User: The target is an HTH merR-type domain-containing protein from Bacillales: MKIGQFIKEVETTKDTVRHYEALHLLQPAWENTHRIYGQKEVEDFFVIKEMQSFGLSLTDIQALFHLKRQNGCGNPTLIEGVMTKLEDMREKIEEEEKQIQRKKHQLTETMQAIHLLAGDKNANL

The starting minibinder is: PSKEELEKAYEETYQAMEDFIAKHEAVVAALIKKYGSLPKVKRRFHTYFWVYDGMVNGAKRYLARLKKAIS

The predicted pose of the binder on its target:
Amino acid sequence: MKIGQFIKEVETTKDTVRHYEALHLLQPAWENTHRIYGQKEVEDFFVIKEMQSFGLSLTDIQALFHLKRQNGCGNPTLIEGVMTKLEDMREKIEEEEKQIQRKKHQLTETMQAIHLLAGDKNANL
Amino acid sequence: PSKEELEKAYEETYQAMEDFIAKHEAVVAALIKKYGSLPKVKRRFHTYFWVYDGMVNGAKRYLARLKKAIS
Repeated sequence: MKIGQFIKEVETTKDTVRHYEALHLLQPAWENTHRIYGQKEVEDFFVIKEMQSFGLSLTDIQALFHLKRQNGCGNPTLIEGVMTKLEDMREKIEEEEKQIQRKKHQLTETMQAIHLLAGDKNANL
Repeated sequence: PSKEELEKAYEETYQAMEDFIAKHEAVVAALIKKYGSLPKVKRRFHTYFWVYDGMVNGAKRYLARLKKAIS
């Protein structure tokens, strides 16, 4: 399919597709003067989006796509590379969760202290 | 390598491919049970299928050719 149909099918923008092509993340075939996007490009687009949603940088994603091109599907080097990046992201998310829980706890304690000294001030609302 | 060593390695490779396909199908089946359908699973686990689909399809084609050769 041509880029206009591809953009509609994957619900994106021309700028996003051109950006991924410039990064060699999408490599559509040529047909005369046009790039042709097939099922592989549709699948690769959604993989890129999913990896970005996990927090991977475009540089990380380029490295993983390079590993797949060099090593092939199901290759142990590819699997290890993917798992290392996903584990790094999981650890980062877990640390952020701990910080959010500390803030929630401190906020709750502050509210309880204010209510204790304020008495039934809100009972008249 | 001896004929027996080649036949043993061949059988071990065949069994490893069958085991791999079975594990993949069990993972996908468990995900279908949780998320409702194969299309929903594919939309949620793009990275998983990106890693494994080519190897699963290759293993299936290899086993089909092997079964034909010994029939």

Where do they meet?

Expert: The site is mostly helical, combining nonpolar target residues such as V47, M51, F54, L78 and I79 with charged E50 and K68 and a loop around N71. The binder presents its third helix. All structures and effects on binding here are computed, and none has been tested experimentally.

User: Taking the start as the reference, what does F45->M/T47->E do?

Expert: It is predicted to be severely damaging, and the binder has no reliable placement. Binder F45 only grazes target E50, but T47 hydrogen-bonds to it. A glutamate there may repel E50, though neither change is tested alone.

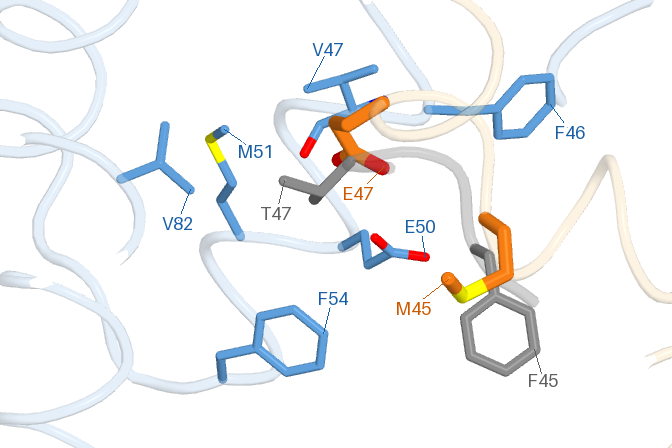
T47->E/F45->M overlaid on the earlier pose near target E50 and M51, with old side chains gray, new ones orange and target residues blue. Here and below, any dashes link polar atoms that lie close in one sampled model; only those that persist from model to model count as bonds in the text.

User: What about K3->R?

Expert: The change is predicted to be neutral, so the reference stays. Neither residue makes steady target contact from this position in the binder's first helix.

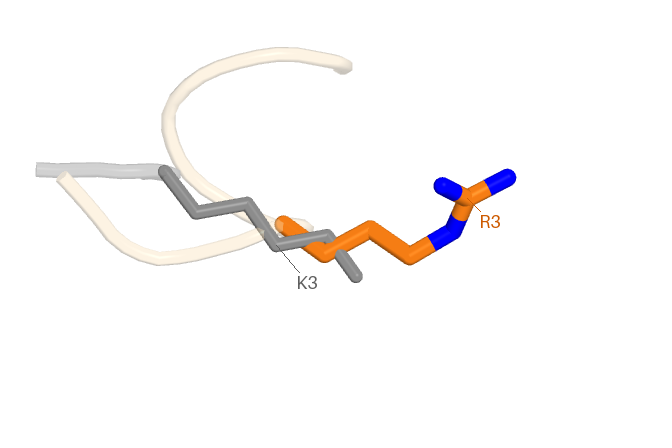
K3->R, with no target residue close enough to draw.

User: And W50->M?

Expert: That is a large predicted loss, leaving no trustworthy pose. Binder W50 rests against target V47, M51, L64, F65, K68 and L78, and has a backbone hydrogen bond to K68. Methionine is also nonpolar, but probably cannot fill the space of the broad, rigid ring.

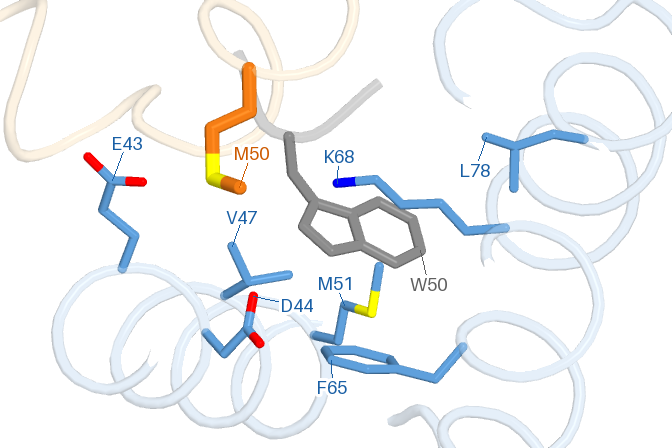
W50->M overlaid on the earlier pose, among target V47, M51, F65 and K68.

User: How does F45->Y/Y52->N fare?

Expert: It ranks far worse, and its binding mode is uncertain. Binder Y52 lies against target G74 and I79, a surface that small, polar asparagine may cover poorly. The change at loop residue F45 could also contribute.

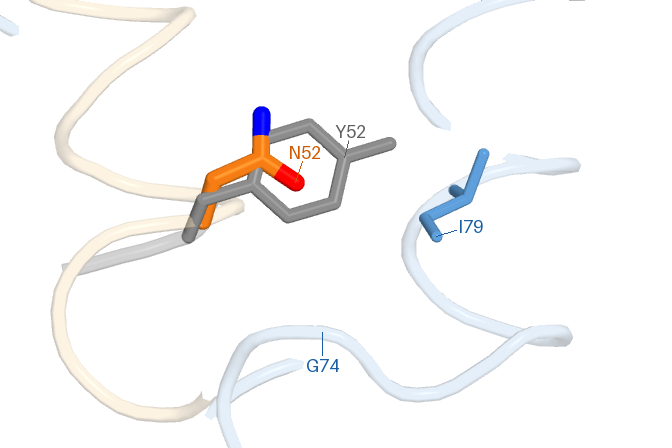
Y52->N beside target G74 and I79.

User: What happens with R43->L/V51->T?

Expert: The pair is predicted to strongly destabilize the complex, and no dependable pose emerges. Binder R43, in the second helix, just brushes target E50, while V51 shares a backbone hydrogen bond with target G74. Losing a positive charge near E50 or adding a hydroxyl at the interface could each be costly.

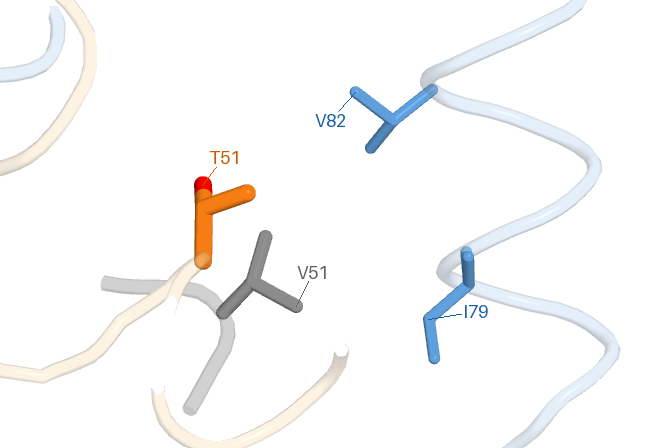
V51->T near target I79 and V82.

User: And T47->A/G54->A?

Expert: This is predicted to be beneficial and becomes the reference. Binder A47 gives up threonine's side-chain hydrogen bond to target E50 but keeps the backbone one. Where binder G54 only skims target C73, A54 meets K68 and makes a backbone hydrogen bond to N71.

The pose shifts: binder F20 reaches target I79, and V51 settles against I79 and V82. The W50 bond to K68, the V51 bond to G74 and the Y52 contact with I79 disappear. Better nonpolar packing may explain the gain, but neither alanine can take sole credit.

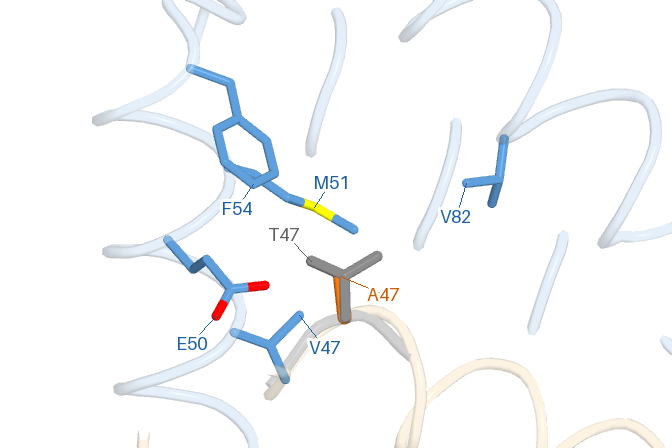
T47->A near target V47, E50, M51 and F54.

User: What does Y62->R do?

Expert: It ranks about the same and is not kept. Binder Y62 has no steady contact, whereas arginine skims target G72, C73 and G74, and binder R65 gains a hydrogen bond to the G72 backbone. These peripheral contacts apparently add little.

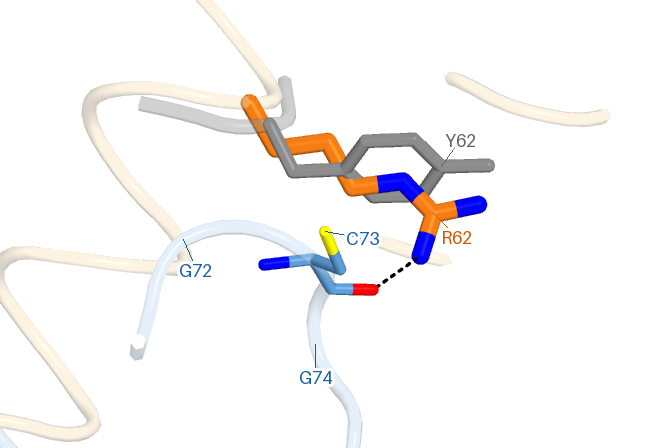
Y62->R beside target G72, C73 and G74.

User: What about A47->I?

Expert: Isoleucine is predicted to be advantageous, and the reference now carries it. Binder I47 retains the backbone hydrogen bond to target E50 and adds packing against E50, M51 and F54. Its branched, nonpolar side chain likely fills space that alanine leaves empty.

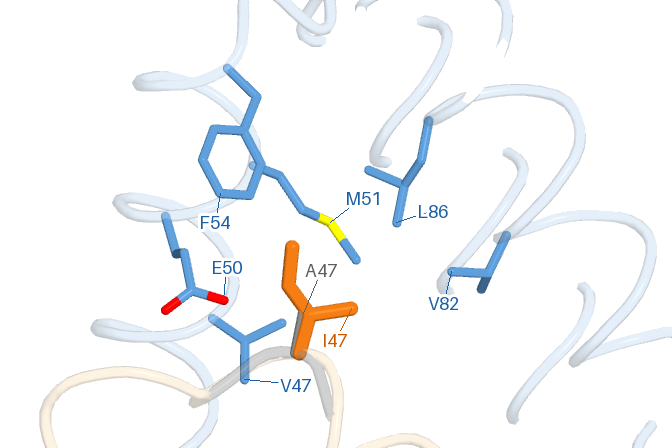
A47->I among target E50, M51 and F54.

User: How about H46->W/W50->E?

Expert: The variant is predicted to be highly deleterious, with no credible pose. Binder H46 lies against target F46, V47 and E50, where tryptophan may be too bulky. Replacing binder W50 also puts a charge into a largely nonpolar pocket, which could be enough by itself.

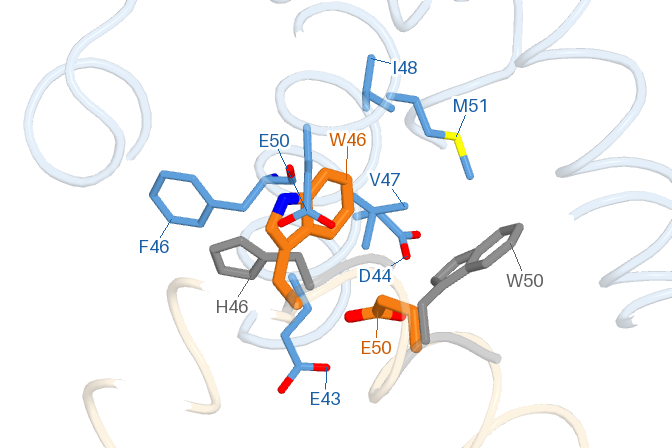
W50->E/H46->W overlaid on the earlier pose, near target D44, F46 and V47.

User: And F45->Q/G58->E/Y62->F?

Expert: A large loss is predicted, and the binder's position becomes uncertain. In this reference, binder F45 grazes target E50, G58 skims N71 and C73, and Y62 rests on C73. Glutamate might crowd the target loop, but these sparse contacts do not identify a cause.

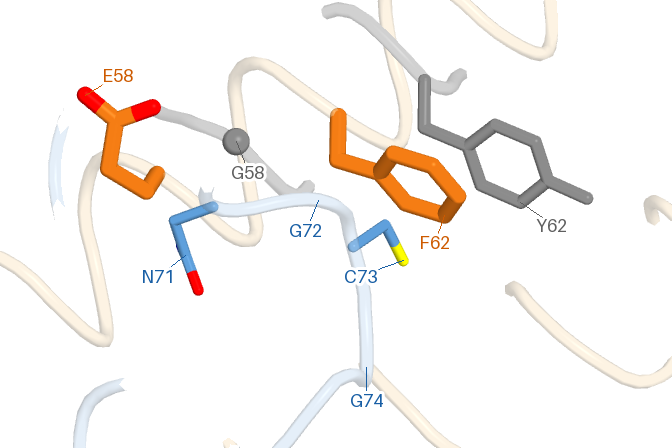
G58->E/Y62->F overlaid on the earlier pose, by target N71, G72 and C73.

User: What comes of R44->E/I47->M/G58->R?

Expert: It ranks far worse. Binder M47 keeps isoleucine's contacts and reaches target L86, R58 lies against N71 and G72, and R61 hydrogen-bonds to N71. However, binder F20 loses target I79 and Y62 loses C73, while E44 puts a negative charge near target E50. Those costs may outweigh the added contacts.

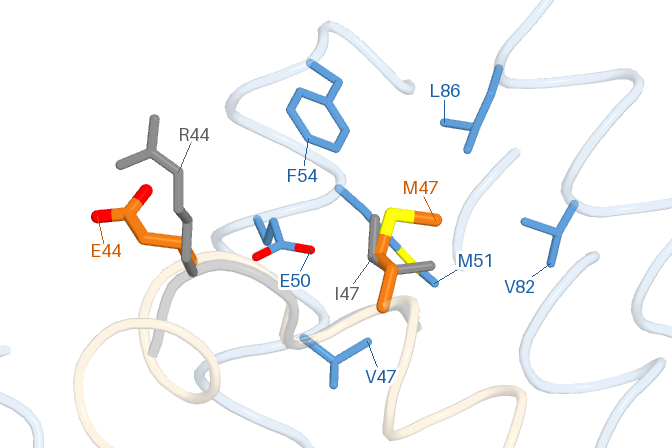
I47->M/R44->E near target E50, M51, F54 and L86.

User: What about I47->H/W50->E/V51->I?

Expert: Together they are predicted to destabilize the complex severely, leaving no reliable arrangement. Binder I47 and W50, which flank target M51, both turn polar, probably spoiling the hydrophobic core. That obscures any effect of enlarging binder V51 beside target I79 and V82.

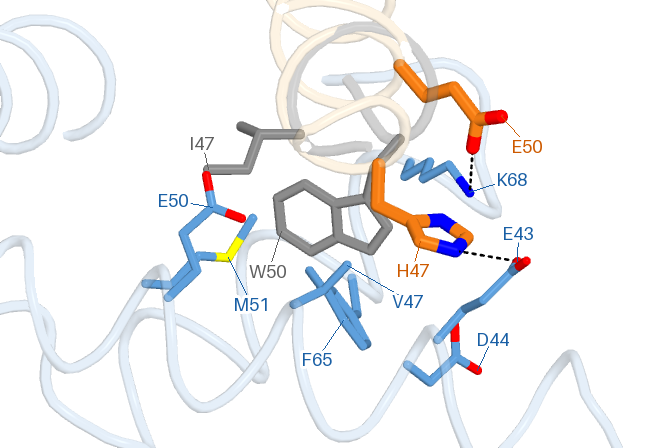
W50->E/I47->H near target V47, M51 and F65.

User: And H46->A/I47->L?

Expert: This is predicted to be very damaging. Both backbone hydrogen bonds to target E50 survive, but neither new side chain lies against it. Binder L47 keeps target M51 and trades F54 for V82 and L86. Binder R43 gains target F46, while F20 loses I79. Side-chain shape seems to matter here, though either change could be responsible.

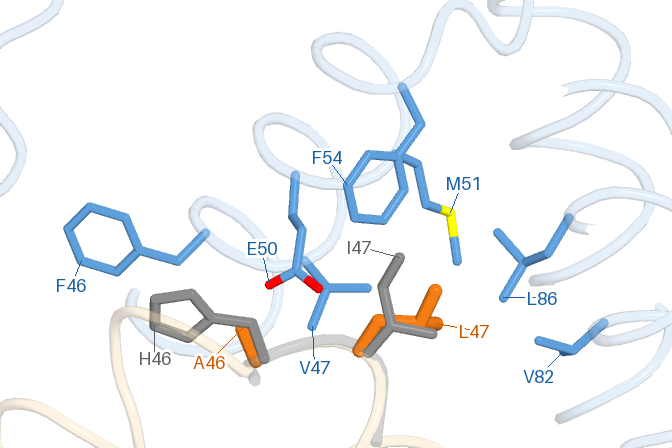
I47->L/H46->A near target F46, E50, F54 and L86.

User: How does W50->R/Y62->F do?

Expert: It ranks far worse and cannot be placed with confidence. Arginine plausibly fits the binder W50 pocket poorly and brings a positive charge near target K68. Binder Y62, against target C73, loses only its hydroxyl, though that effect is not isolated.

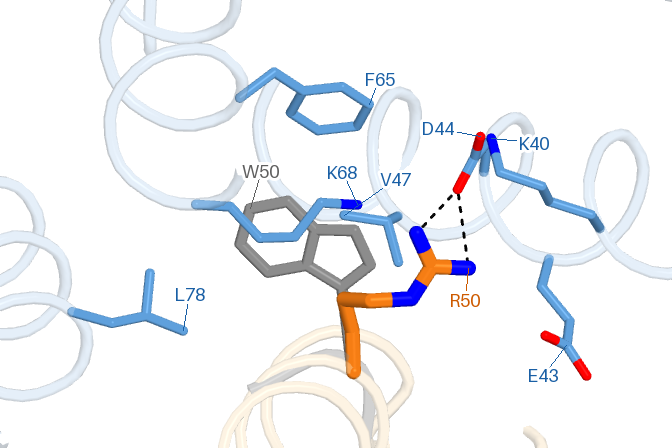
W50->R near target V47, F65, K68 and L78.

User: What does H24->F/Y48->L/A54->G do?

Expert: It brings a predicted gain, and all three changes enter the reference. Binder positions 24 and 48 have no steady target contact before or after. Restoring binder G54 replaces alanine's packing against target K68 with a backbone hydrogen bond to N71. Binder D53 forms a salt bridge with K68 and no longer sits near like-charged target E43. Removing the methyl may make room for that bridge, but the other changes could help through the binder's fold.

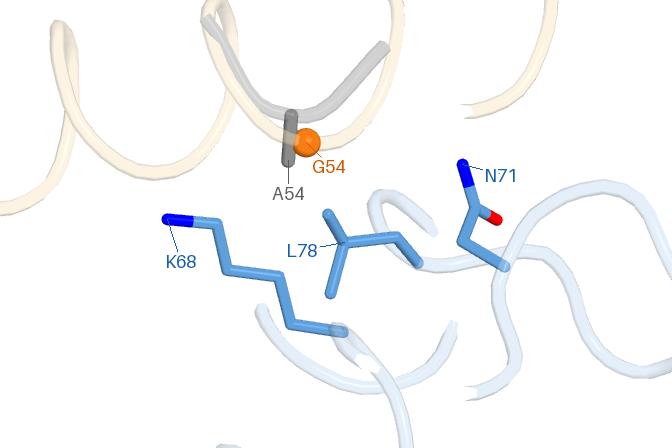
A54->G near target K68, N71 and L78.

User: And F20->P/G58->L/R61->A?

Expert: The combination is predicted to be strongly deleterious. Binder F20 contacts target I79, G58 grazes N71 and G72, and R61 hydrogen-bonds to the N71 backbone, whereas no replacement makes steady contact. Proline may also distort the first helix. The pose shifts, recovering some starting contacts but losing the D53 salt bridge, the G54 bond and binder M55's contact with I79.

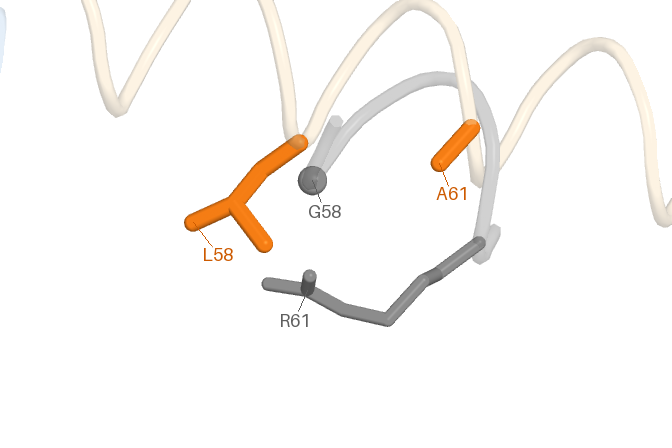
R61->A/G58->L with the old binder overlaid on the new pose, and no target residue close enough to draw.

User: What about F20->L/V51->A/G58->H?

Expert: It ranks worse. Binder L20 loses target I79, and A51 only brushes L78 where valine meets V82. Binder H58 lies against target N71 and G72 and bonds to the N71 backbone. The W50 backbone bond to K68 returns, while the G54 bond goes. The new polar contacts apparently do not repay the lost nonpolar packing.

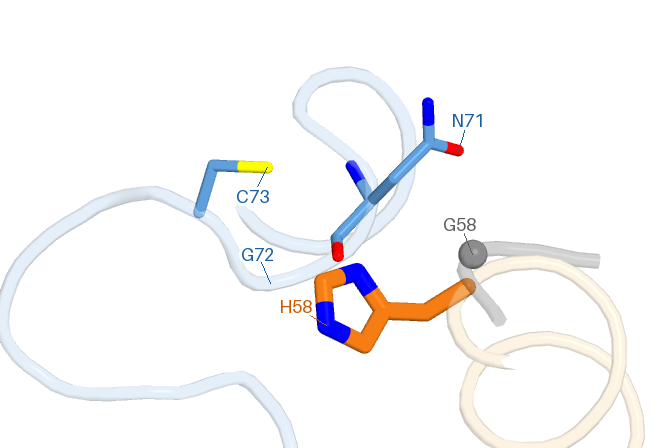
G58->H beside target N71, G72 and C73.

User: And D53->E/M55->N/R61->T?

Expert: The predicted loss is large. Binder E53 lacks the salt bridge to target K68, and T61 lacks the bond to N71. Binder N55 sits against target C73 and G74, whereas methionine covers nonpolar L78 and I79. The pose shifts toward the starting contacts, also losing F20's packing and G54's bond, so the cause may be shared.

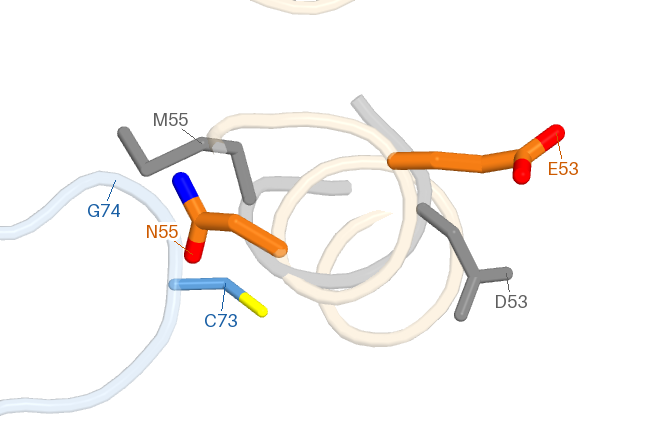
M55->N/D53->E with the old binder overlaid on the new pose, near target C73 and G74.

User: What does V51->I do?

Expert: It is predicted to be tolerated, with no clear gain, so valine stays. Binder I51 keeps target V82 and adds I79, but binder F20 loses I79. One contact seems simply to replace the other.

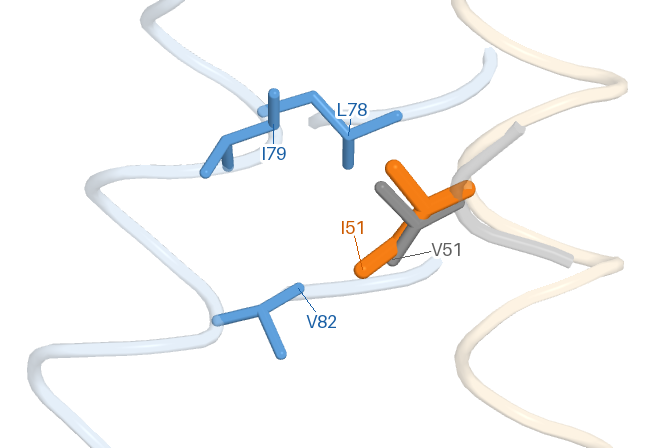
V51->I near target L78, I79 and V82.

User: Which design is best overall?

Expert: The start with H24->F/T47->I/Y48->L ranks far better than the original and has a confidently predicted interface. Its sequence is: PSKEELEKAYEETYQAMEDFIAKFEAVVAALIKKYGSLPKVKRRFHILFWVYDGMVNGAKRYLARLKKAIS

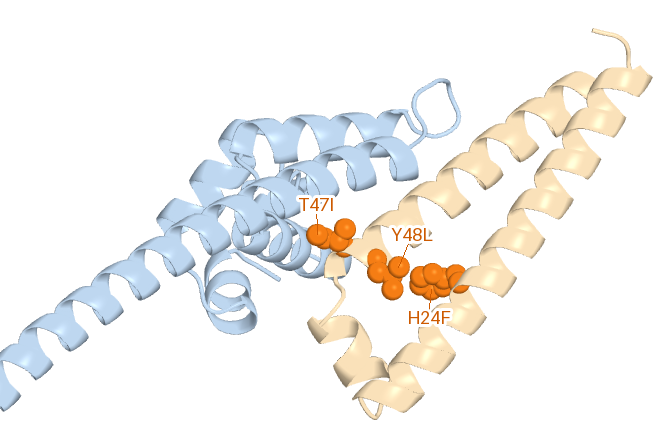
The final complex, target pale blue and binder pale orange, with side chains that differ from the start as orange spheres.

User: What does this target want from a binder?

Expert: The predictions favor a nonpolar core on the third helix, with tryptophan at binder position 50 in the pocket around target V47, M51, F65 and L78, and isoleucine at 47 against M51 and F54. Valine or isoleucine suits 51, beside target V82. The best design also has H46 against target F46, V47 and E50, with F20 and M55 covering I79.

At the polar edge, the favored arrangement pairs binder D53 with target K68, while the G54 backbone and R61 hydrogen-bond to N71. Support for these and the flanking residues comes from combined changes, so it is less certain.

The predictions argue against replacing W50, putting charged or polar side chains in the core, or giving up nonpolar packing for contacts with the target loop. Every variant that enlarges binder G58 also ranks worse, though always alongside other changes.